The target is nucleoside 2-deoxyribosyltransferase, an enzyme that transfers deoxyribose between nucleobases.

Target sequence: MSGFNFNDGSKKMIMVCGATTYDDPFGWQEDVSDEYPDYDFINPYQIGDDVDDPYDNPDEIMEPVVDKMKDVDGLLVSWQDDAFLVGAVVYMYEAFKRDIPIVIWYQGKRDKMQIPLSWMMHSYHSDRDTAIRVLLARLGDKSVLVDEI

The site lies mainly on a helix near the target's C-terminus and the tail that follows it, where charged and hydrophobic side chains are interspersed. The binder is a 126-residue nanobody.

Starting binder sequence: QVQLVESGGGLVQAGGSLRLSCAASGNIYDLRLMGWYRQTPGSQRELVATIVSGRRFYAGNTNYVDSVKGRFTISGDNAKNTVYLQMSSLKPEDTAVYYCNLANINIGKLTRYDYWGQGTQVTVSS

This is the structural model for those sequences.
């Protein structure tokens, strides 16, 4: 177990949420986890038990994720133009209330950024690696930045 | 371009408490990391605690080295560009020169620029 860990024996936890692709709906999130092994990355669909009828059981879907936010150290959100990601907005607001850093990997046009997102986020970036490294820097990790003399 | 002024060190008996302060002035970025490192003769500086500049509502994310968790608390006052290290339950092994650090973070370049204080001696006697 390597790595940069200022707290006890546990890693900082990053929730990733937002847009996915049809071909590999969680693939970008797994790639991020592989690139940054000193952090635990989770997404909302990994939280809670499988639910046989989610239409009839929305509490069993949403409440475990909302409750998990108390253990999350940072939130990384993938957002595209024309996205309608109501779940991600709920998670952003929970993070916002808790002063958890929120960084958006934004794949849209700047003049389309919606006011609630701008209100809740710390920053947004078009490049995924930049968004992640800024988020990790906001968690106190200097190693993700280039040292300038 | 950035100056750091440390205070609060001194001599204290084991089990006692001290509060270190570090006031920053100059060209301080909105996103910055401040913290404390310590060093004994013949060793490299060891990270003790850090705090990230926060948004309007919080003191920022904090991190501690394992040996001080539960005994030391870092906090900040963003309006004064000042960070504090409350040191409690001090042990002789905490004896060191404590250095304040500030890292200005340039989000656009993904770079940081570090500044250091002159250090303040903390001595914990048995």
């Amino acid at each position: 177990m390597s790595g940069f860990n200022f707290n006890d024996g546990s890693k900082k936890m990053i929730m990733v949420c937002g847009a996915t692709t049809y071909d590999d709906p969680f693939g970008w999130q797994e790639d991020v986890s592989d690139e940054y092994p000193d952090y635990d990355f989770i997404n909302p669909y990994q939280i809670g038990d499988d639910v046989d009828d989610p239409y009839d059981n929305p509490d069993e879907i949403m409440e475990p994720v909302v409750d998990k936010m108390k253990d999350v150290d940072g939130l990384l959100v993938s957002w595209q133009d024309d996205a309608f990601l109501v779940g991600a907005v709920v998670y952003m607001y929970e993070a916002f209330k808790r002063d958890i850093p929120i960084v958006i990997w934004y794949q849209g046009k700047r003049d389309k950024m919606q006011i609630p997102l701008s209100w809740m986020m710390h920053s947004y970036h078009s490049d995924r690696d930049t968004a992640i490294r800024v988020l990790l820097a906001r968690l106190g990790d200097k190693s993700v930045l280039v040292d300038e003399i | 371009q950035v100056q750091l002024v440390e205070s609060g060190g001194g001599l204290v008996q084991a089990g006692g408490s001290l509060r270190l302060s570090c006031a920053a002035s100059g060209n301080i970025y909105d996103l910055r990391l401040m913290g404390w490192y310590r060093q004994t003769p013949g060793s490299q500086r060891e990270l003790v605690a850090t705090i990230v500049s926060g948004r309007r509502f919080y003191a920022g994310n904090t991190n501690y080295v394992d040996s001080v968790k539960g005994r030391f608390t870092i906090s900040g006052d963003n309006a004064k560009n000042t960070v504090y290290l409350q040191m409690s339950s001090l042990k002789p092994e905490d004896t060191a020169v404590y250095y304040c650090n500030l890292a200005n973070i340039n989000i656009g370049k993904l770079t940081r620029y570090d500044y250091w204080g002159q250090g303040t001696q903390v001595t914990v006697s048995s």

Residues are numbered sequentially along each chain, not by an antibody scheme. All structures and outcomes here are computed predictions, not laboratory measurements. Each round makes one substitution in the template, the best binder so far.

## Round 1: Asp114 to Leu

Following the Asp114 to Leu substitution in CDR3, the complex shows severely impaired predicted binding. In the template, Asp114 forms a salt bridge with target Lys142, although it also lies near the like-charged target Asp147. Leucine cannot pair with the lysine, and the variant has no reliable pose. The salt bridge probably outweighs any repulsion, and Asp114 stays.

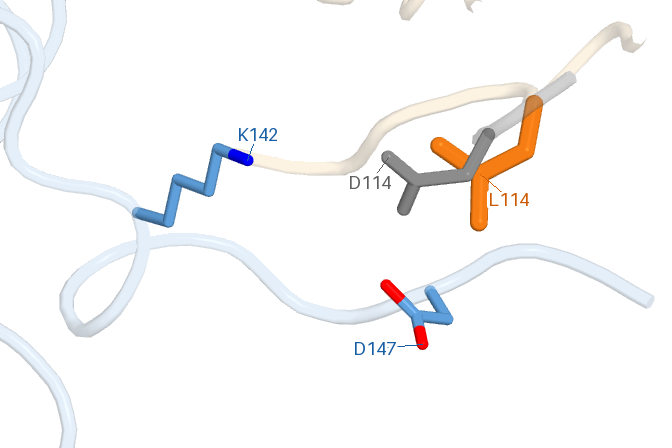
Asp114 to Leu near target Lys142 and Asp147, with the old side chain gray, the new one orange and target residues blue. Each close-up shows one of several predicted models, with close polar atoms joined by dashes; the description keeps to bonds found in a majority of the models.

## Round 2: Leu110 to Val

Carrying Leu110 to Val in CDR3, the modelled complex appears more stable than the template. Both residues pack against target Thr130, Arg133 and Leu145 and form a main-chain hydrogen bond with target Val146. Elsewhere, binder Asn63 loses its hydrogen bond to the backbone of target Leu139. The contacts do not explain the gain, but the shorter, β-branched valine may fit more comfortably. Val110 is carried forward.

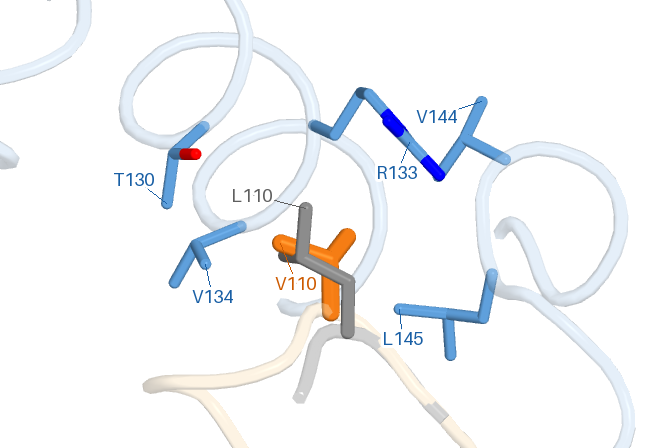
Leu110 to Val beside target Thr130, Arg133, Val134 and Leu145.

## Round 3: Tyr113 to Lys

Predicted binding after Tyr113 to Lys in CDR3 is worse than that of the template. Tyrosine rests against Glu148 and Ile149 at the end of the target's tail, whereas lysine touches only Glu148 and forms no salt bridge with it. Hydrophobic contact with Ile149 seems more useful here than a complementary charge. Tyr113 is retained.

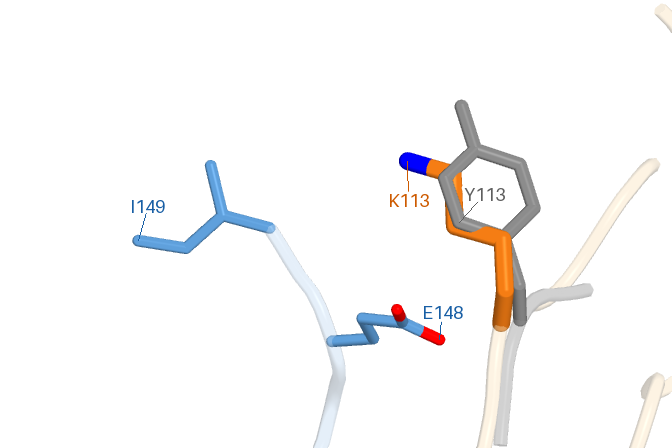
Tyr113 to Lys beside target Glu148 and Ile149.

## Round 4: Leu33 to Ile

With Leu33 changed to Ile in CDR1, the binder is expected to bind more strongly. Both isomers pack against target Gly140 and Lys142, so the contacts offer no clear explanation. Moving the branch closer to the backbone may improve the fit while preserving hydrophobicity. Ile33 joins the template.

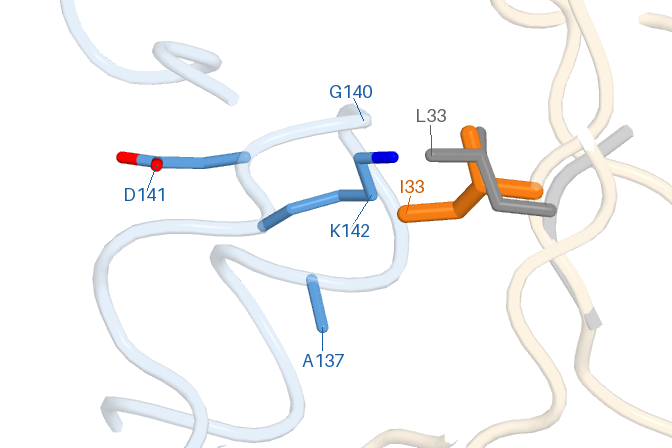
Leu33 to Ile near target Ala137, Gly140, Asp141 and Lys142.

## Round 5: Arg112 to Glu

Following Arg112 to Glu in CDR3, the complex shows impaired predicted binding. Arginine forms a salt bridge with target Asp147, hydrogen-bonds to the backbone of target Lys142, and pairs its main chain with target Val146 and Glu148. Glutamate gains a salt bridge with Lys142 but puts a negative charge near Asp147 and keeps only the Val146 main-chain bond.

In the framework, binder Tyr37 loses its hydrogen bond to Lys142, while binder Lys69 gains one to the backbone of target Asn7. Repulsion and poorer pairing with the tail probably outweigh these gains. Arg112 stays.

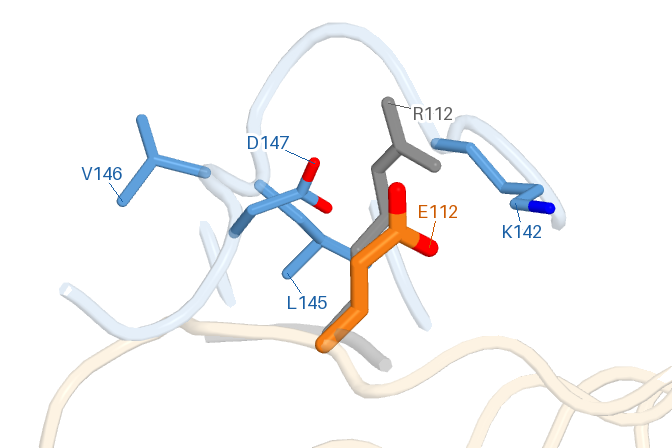
Arg112 to Glu near target Lys142, Leu145, Val146 and Asp147.

## Round 6: Asn101 to Phe

Carrying Asn101 to Phe in CDR3, the modelled complex appears less stable than the template. Asparagine hydrogen-bonds to target Lys142, whereas phenylalanine can only lie against it. Binder Tyr37 also loses its bond to that lysine, and binder Asn61 loses contact with target Arg138 and Leu139. New contacts elsewhere, including binder Leu47 with target Phe6, do not compensate. The lysine appears to need polar partners, and Asn101 is kept.

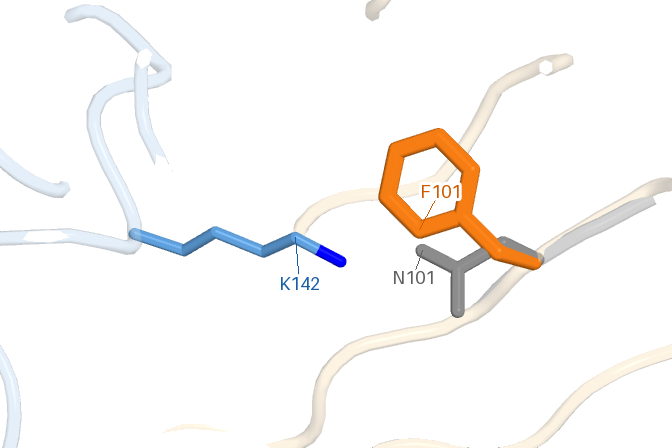
Asn101 to Phe beside target Lys142.

## Round 7: Phe57 to Glu

Predicted binding after Phe57 to Glu in CDR2 is better than that of the template. The phenylalanine only grazes target Asp99, while glutamate forms a salt bridge with target Arg138. The gain probably comes from exchanging an underused aromatic ring for a charge with a partner in reach. Glu57 is carried forward.

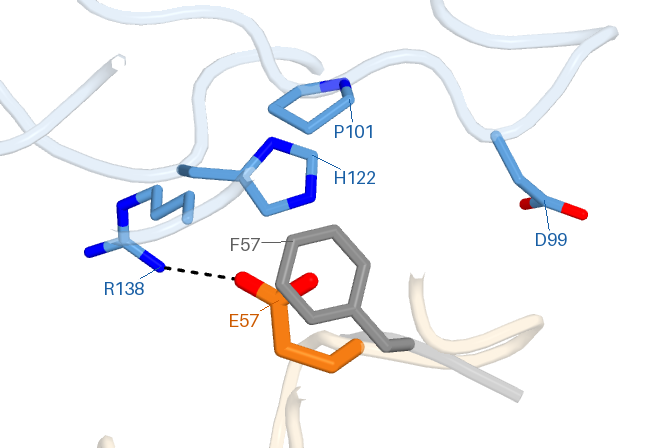
Phe57 to Glu near target Asp99, Pro101, His122 and Arg138.

## Round 8: Val110 to Tyr

With Val110 changed to Tyr, the binder is expected to bind much less strongly. Tyrosine keeps the contacts with target Thr130 and Arg133 and the main-chain bond to target Val146, but its side chain rests on Val146 instead of target Leu145. The ring may be too large for the space that valine occupies. Val110 remains.

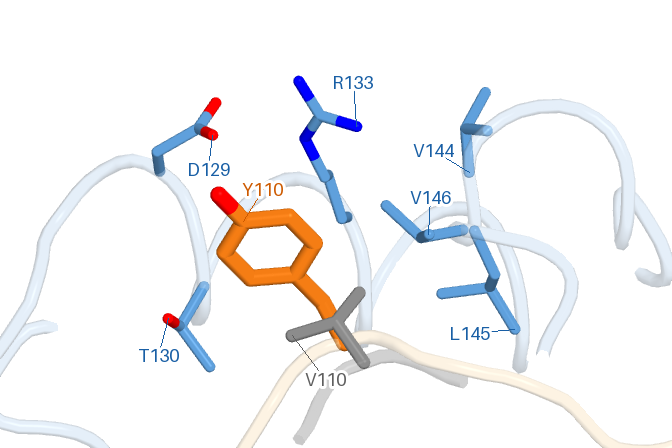
Val110 to Tyr near target Thr130, Arg133, Leu145 and Val146.

## Round 9: Leu31 to Asn

Following Leu31 to Asn in CDR1, the complex shows greatly impaired predicted binding. Leucine packs against target Arg138, and asparagine hydrogen-bonds to it instead. The pose shifts, and binder Asn61 no longer packs against target Leu139. Arginine offers a hydrocarbon stem as well as a charged tip, and nonpolar contact from this position may help seat the binder. Leu31 stays.

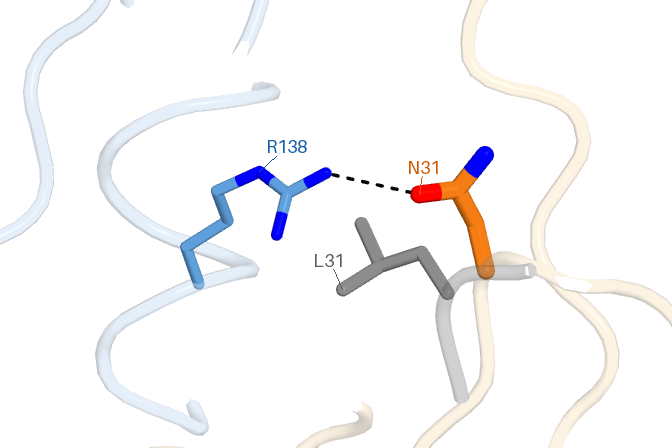
Leu31 to Asn beside target Arg138.

## Round 10: Val110 to Leu

Carrying Val110 to Leu, which restores the starting residue, the modelled complex appears less stable than the template. Local contacts are unchanged, and binder Leu47 gains contact with target Phe6. However, binder Glu57 and Asn61 lose their salt bridge and hydrogen bond to target Arg138, and binder Ile107 leaves target His125. The longer side chain may disturb how the wider interface sits. Val110 is retained.

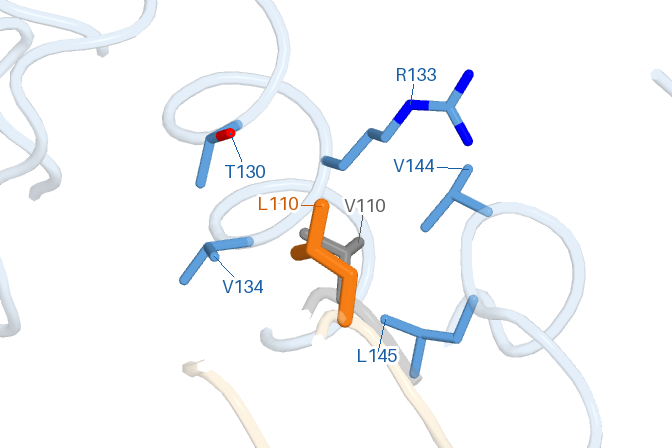
Val110 to Leu beside target Thr130, Arg133, Val134 and Leu145.

## Round 11: Arg112 to Glu

Predicted binding after Arg112 to Glu, now tested with Glu57 present, is far worse than that of the template. The substitution removes the salt bridge with target Asp147, and this time no dependable pose emerges. As in round 5, a negative charge appears ill suited to the acidic tail, although the contacts do not show why the penalty is larger. Arg112 stays.

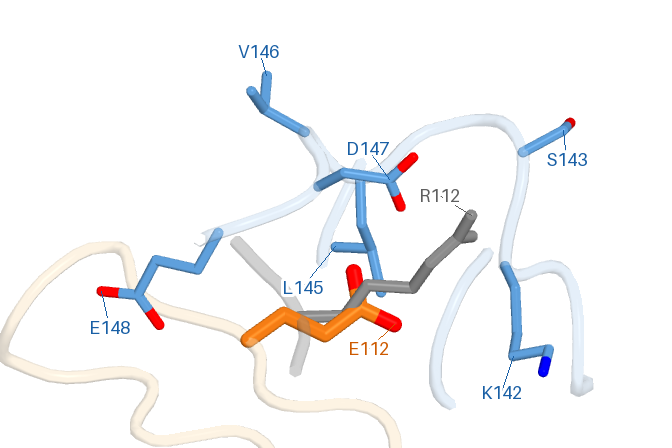
Arg112 to Glu, laid onto the template's pose, near target Lys142, Asp147 and Glu148.

## Round 12: Arg112 to Ile

With Arg112 changed to Ile, the binder is expected to bind about as strongly as the template. Isoleucine gives up the salt bridge with target Asp147 and the hydrogen bond to the backbone of target Lys142. It still packs against target Lys142 and Leu145 and keeps both main-chain bonds to target Val146 and Glu148. Packing and backbone pairing therefore seem to matter more than positive charge. The template is unchanged.

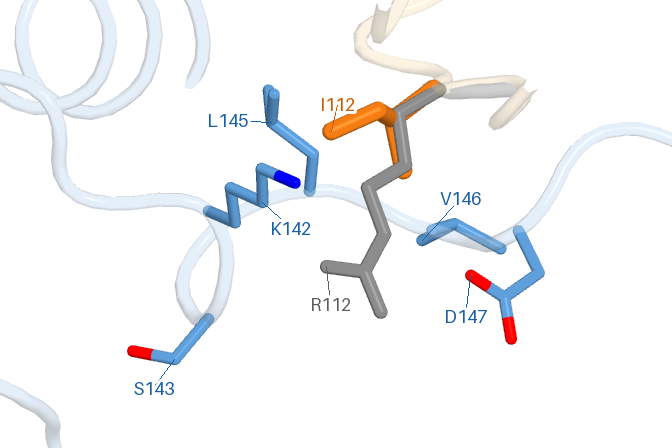
Arg112 to Ile near target Lys142, Leu145, Val146 and Asp147.

## Round 13: Tyr113 to Met

Following Tyr113 to Met, the complex shows essentially unchanged predicted binding. Like tyrosine, and unlike the lysine of round 3, methionine contacts both target Glu148 and Ile149. This suggests that a sizeable hydrophobic side chain suffices and that the ring is optional. The template keeps Tyr113.

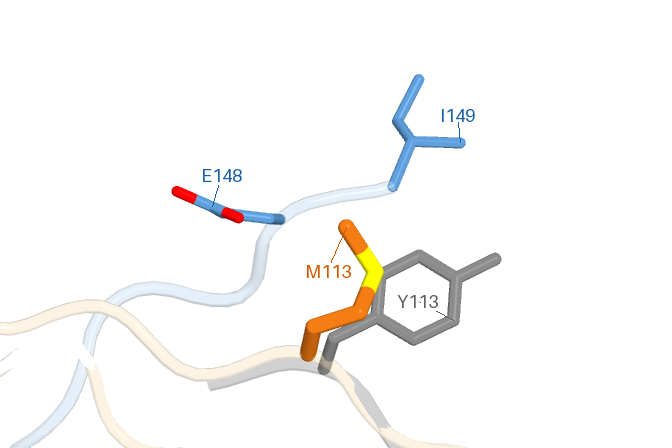
Tyr113 to Met beside target Glu148 and Ile149.

## Round 14: Asn101 to Trp

Carrying Asn101 to Trp, the modelled complex appears far less stable than the template. Packing again replaces the hydrogen bond to target Lys142, and binder Asp114 loses its salt bridge to that lysine. Binder Thr111 also loses a hydrogen bond to target Glu148, and binder Tyr113 leaves target Ile149, while binder Arg56 gains a bond to the backbone of target Trp119. The bulky indole probably crowds the lysine's polar surroundings and unsettles CDR3. Asn101 remains.

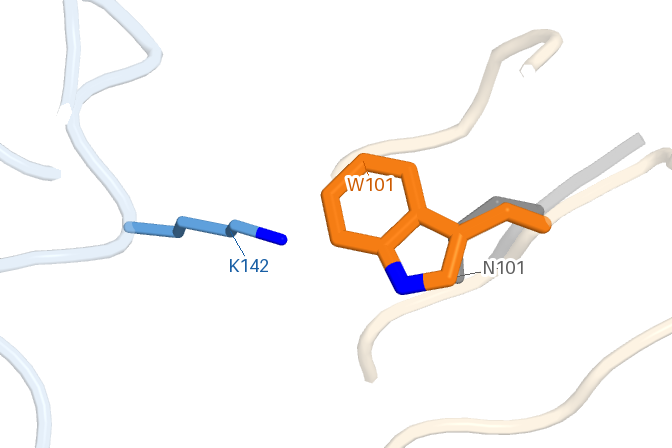
Asn101 to Trp beside target Lys142.

## Round 15: Asp114 to Tyr

Predicted binding after Asp114 to Tyr is much worse than that of the template. Tyrosine has a hydroxyl but no charge to sustain the salt bridge with target Lys142, and the variant cannot be placed with confidence. Together with round 1, this points to a need for the carboxylate, although both replacements are also bulkier. Asp114 is kept.

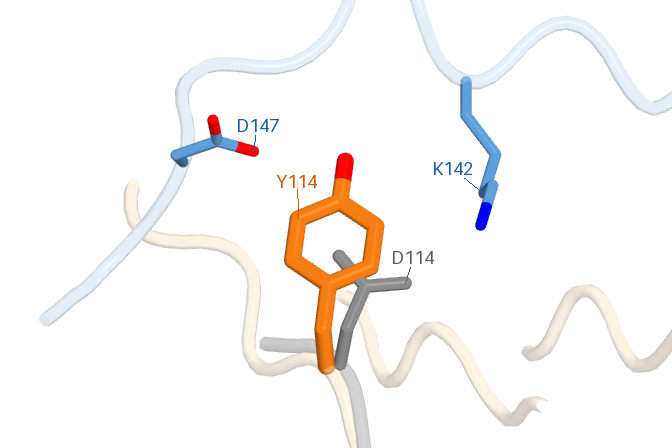
Asp114 to Tyr, laid onto the template's pose, near target Lys142 and Asp147.

## Round 16: Tyr58 to Asp

With Tyr58 changed to Asp in CDR2, the binder is expected to bind less strongly. Tyrosine only brushes target Asp99, and aspartate makes no persistent contact with the target, although binder Lys69 gains a hydrogen bond to the backbone of target Asn7. The contacts explain little, but the new charge, unlike that of Glu57, finds no partner and may be repelled by Asp99. Tyr58 stays.

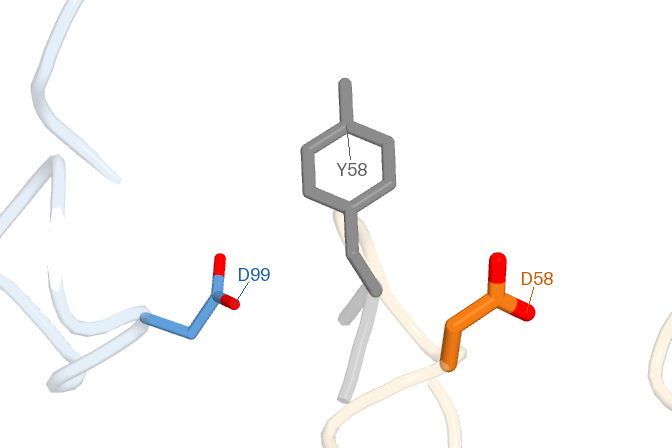
Tyr58 to Asp near target Asp99.

## Round 17: Arg56 to Ser

Following Arg56 to Ser in CDR2, the complex shows severely impaired predicted binding. Arg56 packs against target His122 and hydrogen-bonds to it through the binder's main chain. Serine could in principle keep that bond, yet no reliable pose is found. The long side chain may be needed to hold the loop against the histidine. Arg56 is retained.

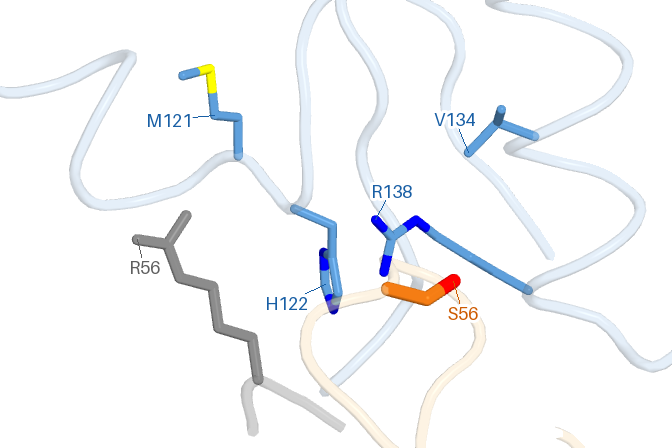
Arg56 to Ser, laid onto the template's pose, near target Met121, His122 and Arg138.

## Round 18: Val110 to Arg

Carrying Val110 to Arg, the modelled complex appears far less stable than the template. Valine sits against target Thr130, Arg133 and Leu145, whereas the arginine variant has no well-defined pose. A long, positive side chain would probably crowd this space and be repelled by Arg133. Val110 remains.

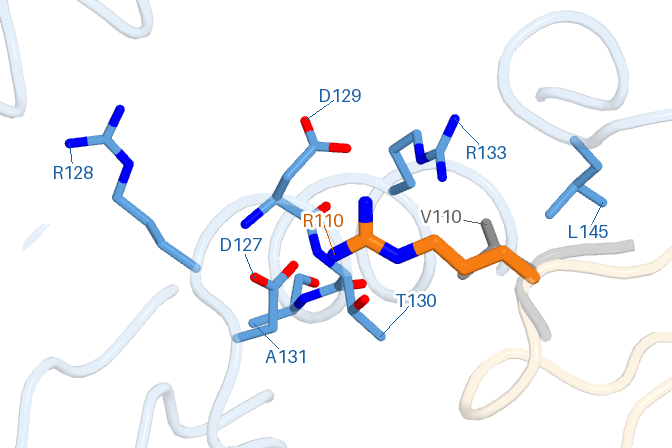
Val110 to Arg, laid onto the template's pose, near target Thr130, Arg133 and Leu145.

## The final design and the target's preferences

The best design is the template established in round 7, combining Leu33 to Ile, Phe57 to Glu and Leu110 to Val. It is predicted to bind far better than the starting binder, with moderate confidence in the modelled interface.

Final binder sequence: QVQLVESGGGLVQAGGSLRLSCAASGNIYDLRIMGWYRQTPGSQRELVATIVSGRREYAGNTNYVDSVKGRFTISGDNAKNTVYLQMSSLKPEDTAVYYCNLANINIGKVTRYDYWGQGTQVTVSS

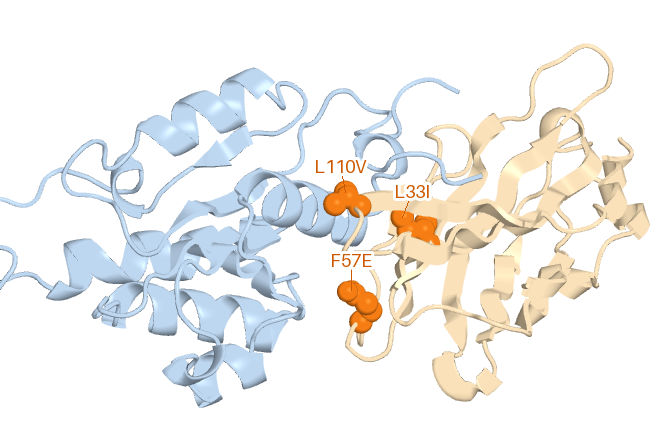
The final complex, with the target pale blue, the binder pale orange and side chains that differ from the start as orange spheres.

The predictions favor a binder that surrounds target Lys142 with polar partners: a carboxylate at binder position 114, a small amide at 101 and the hydroxyl of Tyr37, with Ile33 packed alongside. At target Arg138, they favor nonpolar contact from binder Leu31 and a salt bridge from Glu57. Binder Arg56 is best preserved against target His122.

Along the target's tail, the predictions favor main-chain pairing through binder positions 110 and 112. Position 110 does best with the compact valine, 112 accepts arginine or isoleucine, and 113 accepts tyrosine or methionine, both of which reach target Ile149. They disfavor larger residues at 110, aromatics at 101, leucine or tyrosine at 114, acids at 58 or 112, lysine at 113, asparagine at 31 and serine at 56.